The target was a DUF424 family protein from Candidatus Diapherotrites.

Target sequence: MLYCKMHNLQNTFILACCDKELIGKTLKDDQREVFIDENFYKGKLIDEPKLAGLLKEAESINLFGKKSVGVAIEKGFISATDIITIDGIEHAIIMKV

Starting binder sequence: MSMEEILRRAARRLGLARFRDSEVEIYPLGRVGWISIRVTPEPDGRRIRASVLLKTRRGSRNITRVYDIRPGETEEDAVVRAILEALAQ

All structures and binding effects here were computed, and none was tested experimentally.

## Round 1: position 19

The first substitution was phenylalanine 19 to arginine, in a loop. The starting minibinder could not be placed reliably, so Phe19's contacts were unknown. The variant was predicted to be a far better binder and became the template for further substitutions. Arg19 only grazed the target's Gln31 and Arg32, which does not explain so large a gain.

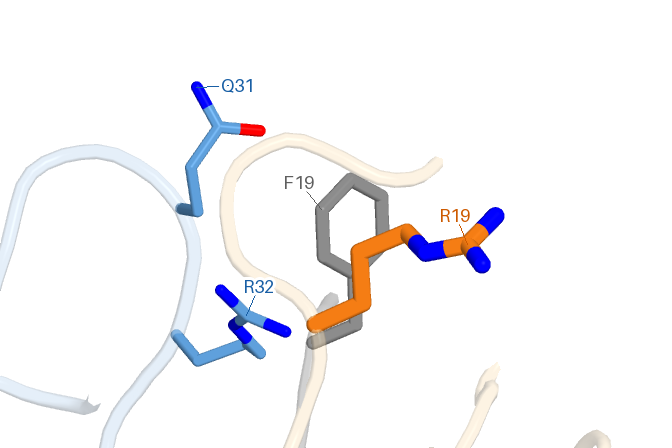
Phenylalanine 19 (gray) to arginine (orange), with target Gln31 and Arg32 in blue. Each close-up shows one of several predicted models, with close polar atoms joined by dashes; a bond that most other predictions lack is treated as absent in the text.

## Round 2: position 30

Glycine 30 to aspartate changed a first-strand residue that brushed target Ile84, His91 and Ile93. Against this target, that was a probable impairment, and it was dropped. Asp30 found no stable partner, the binder shifted, and contacts with target Glu33, Thr81 and Ile93 disappeared. A side chain may fit poorly here.

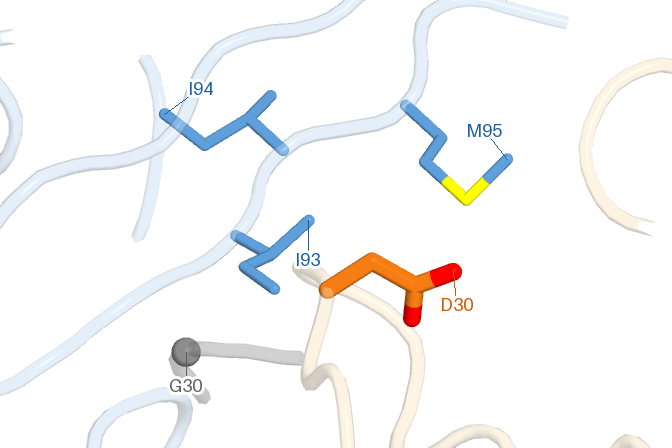
Glycine 30 to aspartate near target Ile93, Ile94 and Met95, with the old binder laid onto the new pose.

## Round 3: positions 28 and 31

Proline 28 to aspartate came with arginine 31 to serine. Pro28, on the first strand, lay against target Arg32, while the loop's Arg31 touched target Asp82 and Ile84 and hydrogen-bonded to Thr81's backbone. Predicted affinity went up, and both entered the template. Asp28 formed a salt bridge with target Arg32, and Ser31 bonded to target Asp82's backbone. The charge pair plausibly helped, but neither substitution was tested alone.

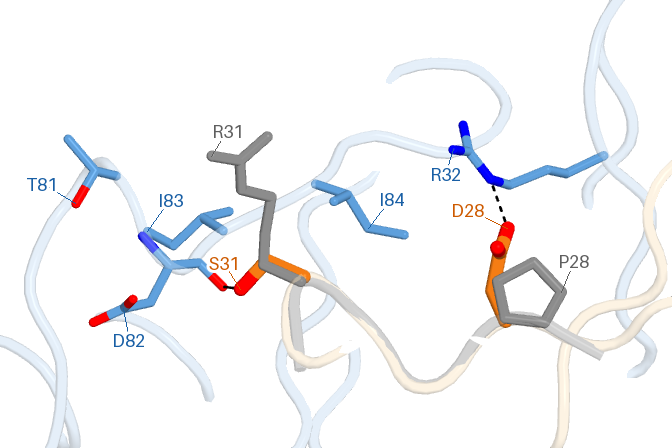
Proline 28 to aspartate and arginine 31 to serine, with target Arg32, Thr81, Asp82 and Ile84.

## Round 4: positions 15 and 21

Glycine 15 to aspartate and aspartate 21 to asparagine were both loop substitutions. Gly15's backbone hydrogen-bonded to target Asn62, and Asp21 skimmed target Asp30. Introducing them sharply lowered predicted affinity, so neither was kept. No reliable binding pose remained. Crowding at position 15 is one possibility, though this round could not separate the two.

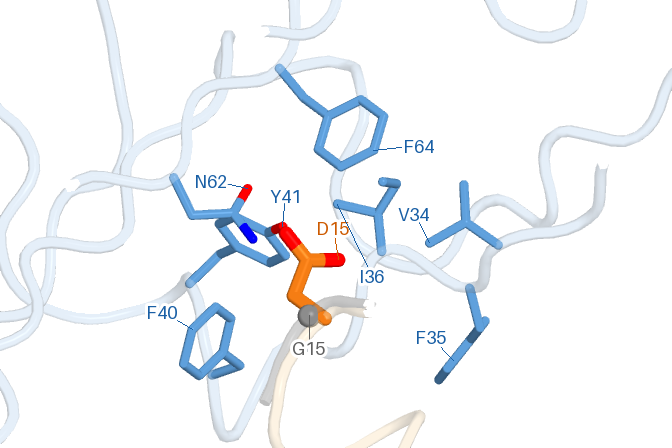
Glycine 15 to aspartate, laid onto the template's pose, near target Val34, Phe40 and Asn62.

## Round 5: position 30

Glycine 30 to methionine revisited the light contact with target Ile84, His91 and Ile93. The computed verdict was much worse binding, and glycine stayed. Met30 packed against all three and target Ala92, but binder Ser31, Arg20 and Leu84 lost contacts with target Asp82, Glu33 and Gln10, respectively. The bulk probably disturbed more than it contributed.

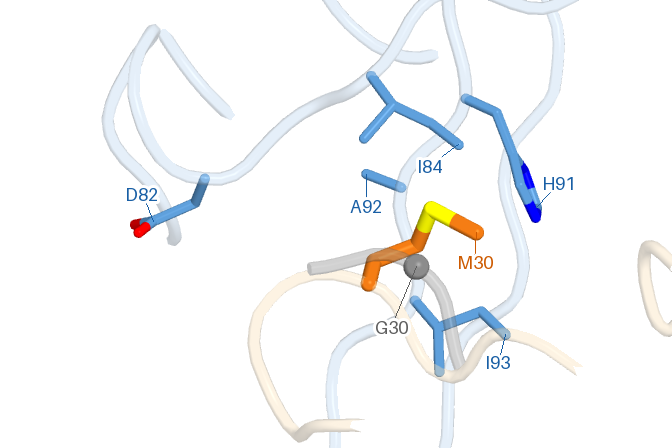
Glycine 30 to methionine, with target Ile84, His91, Ala92 and Ile93.

## Round 6: positions 13 and 14

Arginine 13 to glutamate and leucine 14 to isoleucine altered the first helix. Both old residues grazed target Phe40, with Leu14 also near target Leu9 and Asn62. The binder ended up with about the same predicted affinity, and the template stood. The same faint contacts persisted, suggesting that neither side chain bore much load.

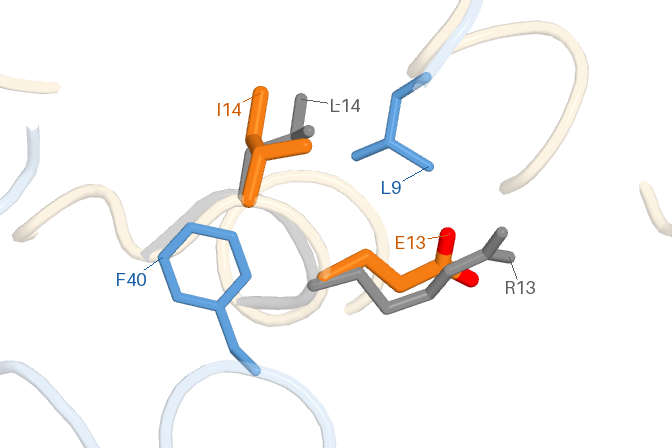
Arginine 13 to glutamate and leucine 14 to isoleucine, with target Leu9 and Phe40.

## Round 7: position 85

Glutamate 85 to alanine shortened a second-helix residue that just reached target Gln10. This was probably a neutral change and was not retained. Ala85 had no consistent partner, so the marginal contact seemed dispensable in this template.

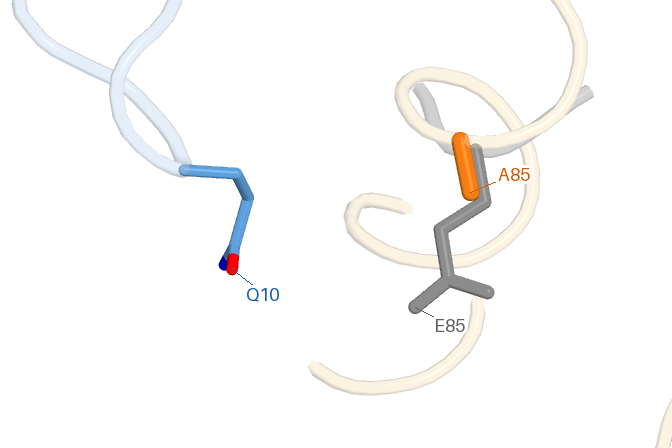
Glutamate 85 to alanine, with target Gln10.

## Round 8: positions 30 and 31

Glycine 30 to aspartate was paired with serine 31 to glycine. Gly30 sat lightly against target Ile84, His91 and Ile93, and Ser31 bonded to target Asp82's backbone. The pair was a probable impairment and was discarded. Asp30 packed against Gly30's three neighbors and hydrogen-bonded to His91, while Gly31 made a backbone bond with Asp82. Binder Leu84 lost target Gln10, again suggesting that filling position 30 had costs elsewhere.

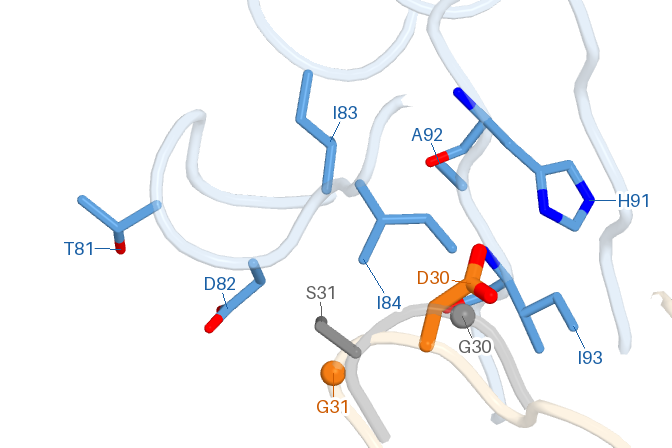
Glycine 30 to aspartate and serine 31 to glycine, with target Asp82, Ile84, His91 and Ile93.

## Round 9: positions 12 and 31

Arginine 12 to glycine accompanied serine 31 to histidine. Arg12, in the first helix, rested on target Phe35 and salt-bridged to Asp37, while Ser31 held target Asp82. Predicted affinity stayed about the same, and the template was unchanged. Gly12 scarcely reached the target, His31 preserved the bond to Asp82, and binder Val32 gained target Met95. Either the salt bridge mattered little or gains offset its loss.

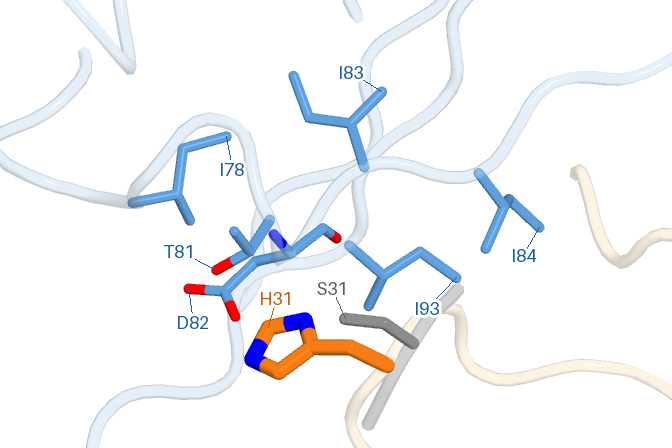
Serine 31 to histidine, with target Thr81, Asp82 and Ile84.

## Round 10: positions 28 and 84

Aspartate 28 to serine was combined with leucine 84 to tryptophan. Asp28 paired with target Arg32, and Leu84, in the second helix, touched target Leu9 and Gln10. Introducing them raised predicted affinity, giving a new template.

Trp84 spread across target Leu9, Gln10, Thr12 and Ile14 and hydrogen-bonded to Leu9's backbone. Ser28 hydrogen-bonded to target Arg32, which also gained packing from binder Ala17 and Trp34, and binder Leu29 reached target Met95. Tryptophan's broad ring and NH donor plausibly suited this partly hydrophobic patch, but the rearrangement around Arg32 may share the credit.

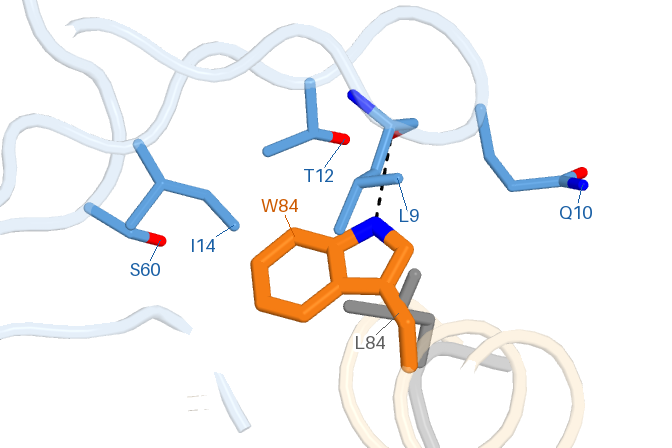
Leucine 84 to tryptophan, with target Leu9, Gln10, Thr12 and Ile14.

## Round 11: position 18

Arginine 18 to glutamate reversed the charge of a loop residue that held target Glu33 through a backbone hydrogen bond and a salt bridge. The modeled verdict was worsened binding, so arginine stayed. Glu18 kept only the backbone bond, and binder Leu29 lost target Met95. Trading attraction for like charges was the likely cost.

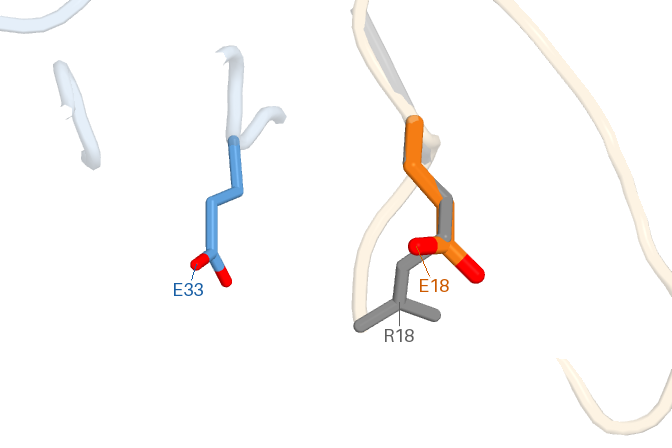
Arginine 18 to glutamate, with target Glu33.

## Round 12: positions 18 and 19

Arginine 18 to valine came with arginine 19 to asparagine. Arg18 paired with target Glu33, whereas Arg19 merely brushed target Gln31. The variant ended up binding far worse in the prediction and was dropped. Val18 kept the backbone bond without the salt bridge, and Asn19 grazed target Gln31 and Arg32. The pose shifted, moving binder Arg20 from target Lys28 to Asp30, so the two arginines together may have helped position this loop.

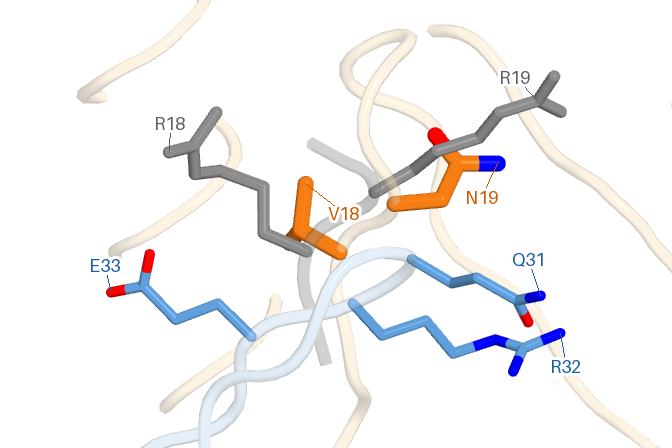
Arginine 18 to valine and arginine 19 to asparagine, with target Gln31, Arg32 and Glu33.

## Round 13: position 20

Arginine 20 to leucine replaced a loop residue lying across target Lys28, Gln31, Arg32 and Glu33 and bonded to the backbones of Asp29 and Gln31. This was probably a worse binder, and the template stood. Leu20 kept the packing and the Gln31 bond but lost the Asp29 bond, while binder Ala17 and Ser28 lost contacts with target Arg32. Those losses apparently outweighed removing a positive charge beside Lys28.

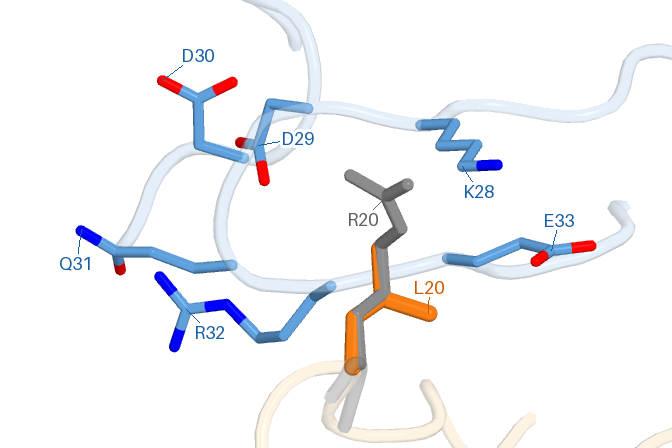
Arginine 20 to leucine, with target Lys28 through Glu33.

## Round 14: positions 13 and 81

Arginine 13 to valine and arginine 81 to histidine changed one residue in each helix. Arg13 skimmed target Asp37 and Phe40, and Arg81 skimmed target Gln10. The result was a probable impairment, so neither was kept. Both replacements made only faint contacts. Binder Arg12 lost its packing with target Asp37, but other contacts appeared, leaving the cause unclear.

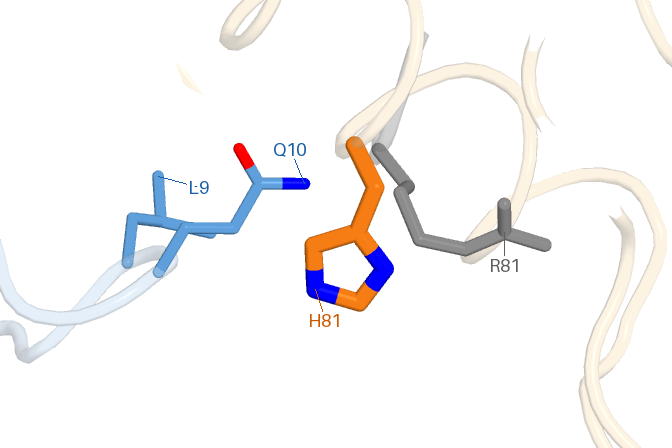
Arginine 81 to histidine, with target Leu9 and Gln10.

## Round 15: position 54

Leucine 54 to tyrosine enlarged a third-strand residue that just reached target Val97. Predicted affinity went down, and leucine stayed. Tyr54 made no lasting target contact. Binder Leu29 lost target Met95 as Trp84 gained it, and binder Ser31 switched its bond from target Asp82 to Thr81, suggesting an indirect effect.

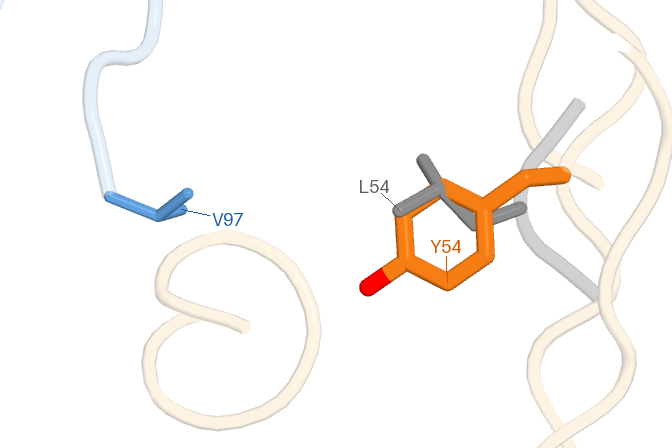
Leucine 54 to tyrosine, with target Val97.

## Round 16: position 15

Glycine 15 to leucine changed only the loop residue whose backbone bonded to target Asn62. Introducing it greatly lowered predicted affinity, and it was discarded. As in round 4, the binder could not be placed reliably. With both charged and hydrophobic replacements faring badly, the loop probably needed glycine's small size or backbone freedom.

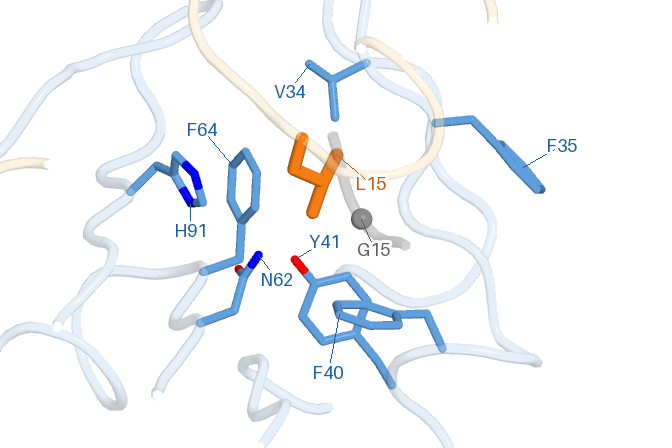
Glycine 15 to leucine, with target Val34, Phe40, Tyr41 and Asn62.

## Round 17: positions 81 and 87

Arginine 81 to tyrosine and leucine 87 to methionine altered the second helix. Arg81 grazed target Gln10, and Leu87 rested on target Met95. The computed verdict was weaker binding, leaving the template in place. Tyr81 packed against target Leu9 and Gln10, and Met87 kept Met95. Binder Trp84 and Glu85 lost contacts with Gln10, so tyrosine may have competed for that patch, though its effect was not isolated.

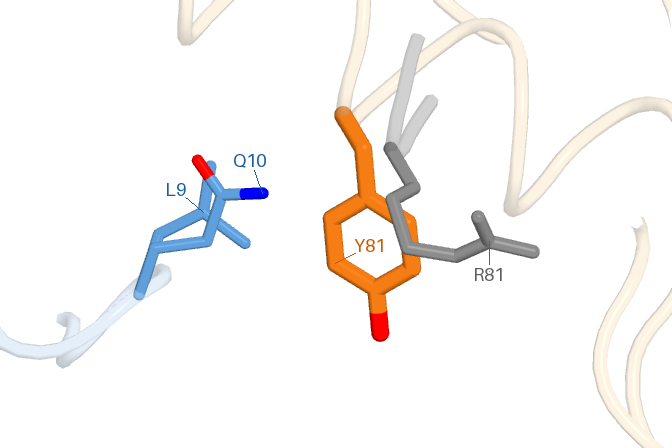
Arginine 81 to tyrosine, with target Leu9 and Gln10.

## Round 18: positions 14 and 29

Leucine 14 to valine joined leucine 29 to histidine. Leu14 brushed target Leu9, Phe40 and Asn62, while first-strand Leu29 lay against target Met95. The binder ended up with far weaker predicted binding, and both were dropped. Val14 remained marginal and His29 still touched Met95, but the pose moved and binder Trp84 lost its bond to Leu9. A polar ring may suit methionine poorly, although either substitution could have been responsible.

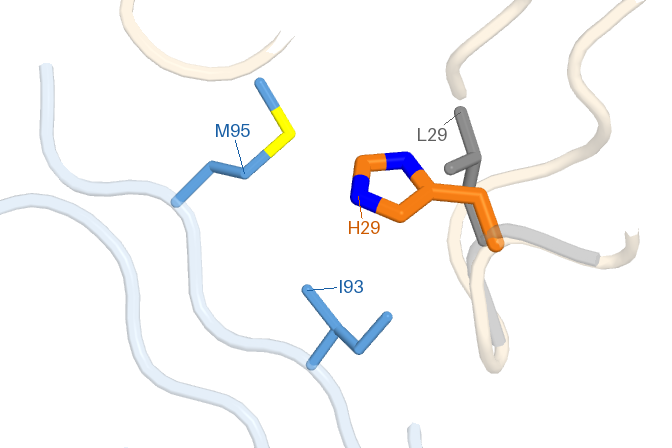
Leucine 29 to histidine, with target Ile93 and Met95.

## Round 19: positions 18 and 61

Arginine 18 to lysine was tried with arginine 61 to tyrosine. Arg18 held target Glu33, and fourth-strand Arg61 grazed target Val97. This was probably a worse binder and was not retained. Lys18 kept the backbone bond but formed no salt bridge, and Tyr61 had no stable partner. Arginine's reach and geometry may matter beyond its charge, though position 61 could also have contributed.

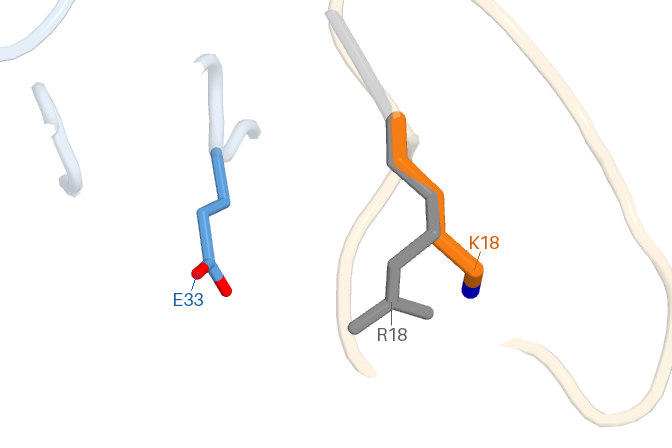
Arginine 18 to lysine, with target Glu33.

## What the predictions favored

The best design came from round 10 and was predicted to bind far better than the start. It carried phenylalanine 19 to arginine, proline 28 to serine, arginine 31 to serine and leucine 84 to tryptophan.

Final binder sequence: MSMEEILRRAARRLGLARRRDSEVEIYSLGSVGWISIRVTPEPDGRRIRASVLLKTRRGSRNITRVYDIRPGETEEDAVVRAIWEALAQ

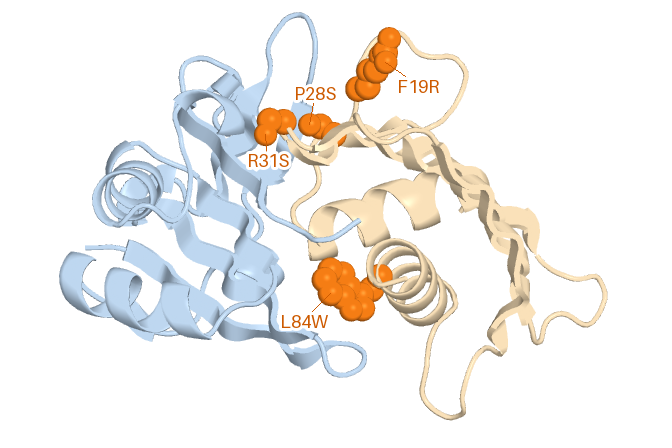
The final complex, with the target pale blue, the binder pale orange and side chains that differ from the start as orange spheres.

The predictions favored a binder loop running along target Lys28 to Val34, with Arg18 pairing with target Glu33 and Arg20 hydrogen-bonding to the target's backbone. Arginine was also strongly preferred to phenylalanine at binder position 19, despite little direct contact. Binder Ala17, a small polar Ser28 and Trp34 surrounded target Arg32. At binder position 31, serine or histidine could bond to target Asp82's backbone.

For packing, the best model placed a large aromatic, binder Trp84, over target Leu9 and Ile14, and the aliphatic binder residues Leu29, Val32 and Leu87 around target Met95.

The predictions argued against replacing binder Gly15 or Gly30, or giving up Arg18 or Arg20. Variants carrying histidine at 29, tyrosine at 54 or a ring at 81 also fared worse, though only position 54 was tested alone. Extra local contacts did not reliably improve predicted binding when they displaced others.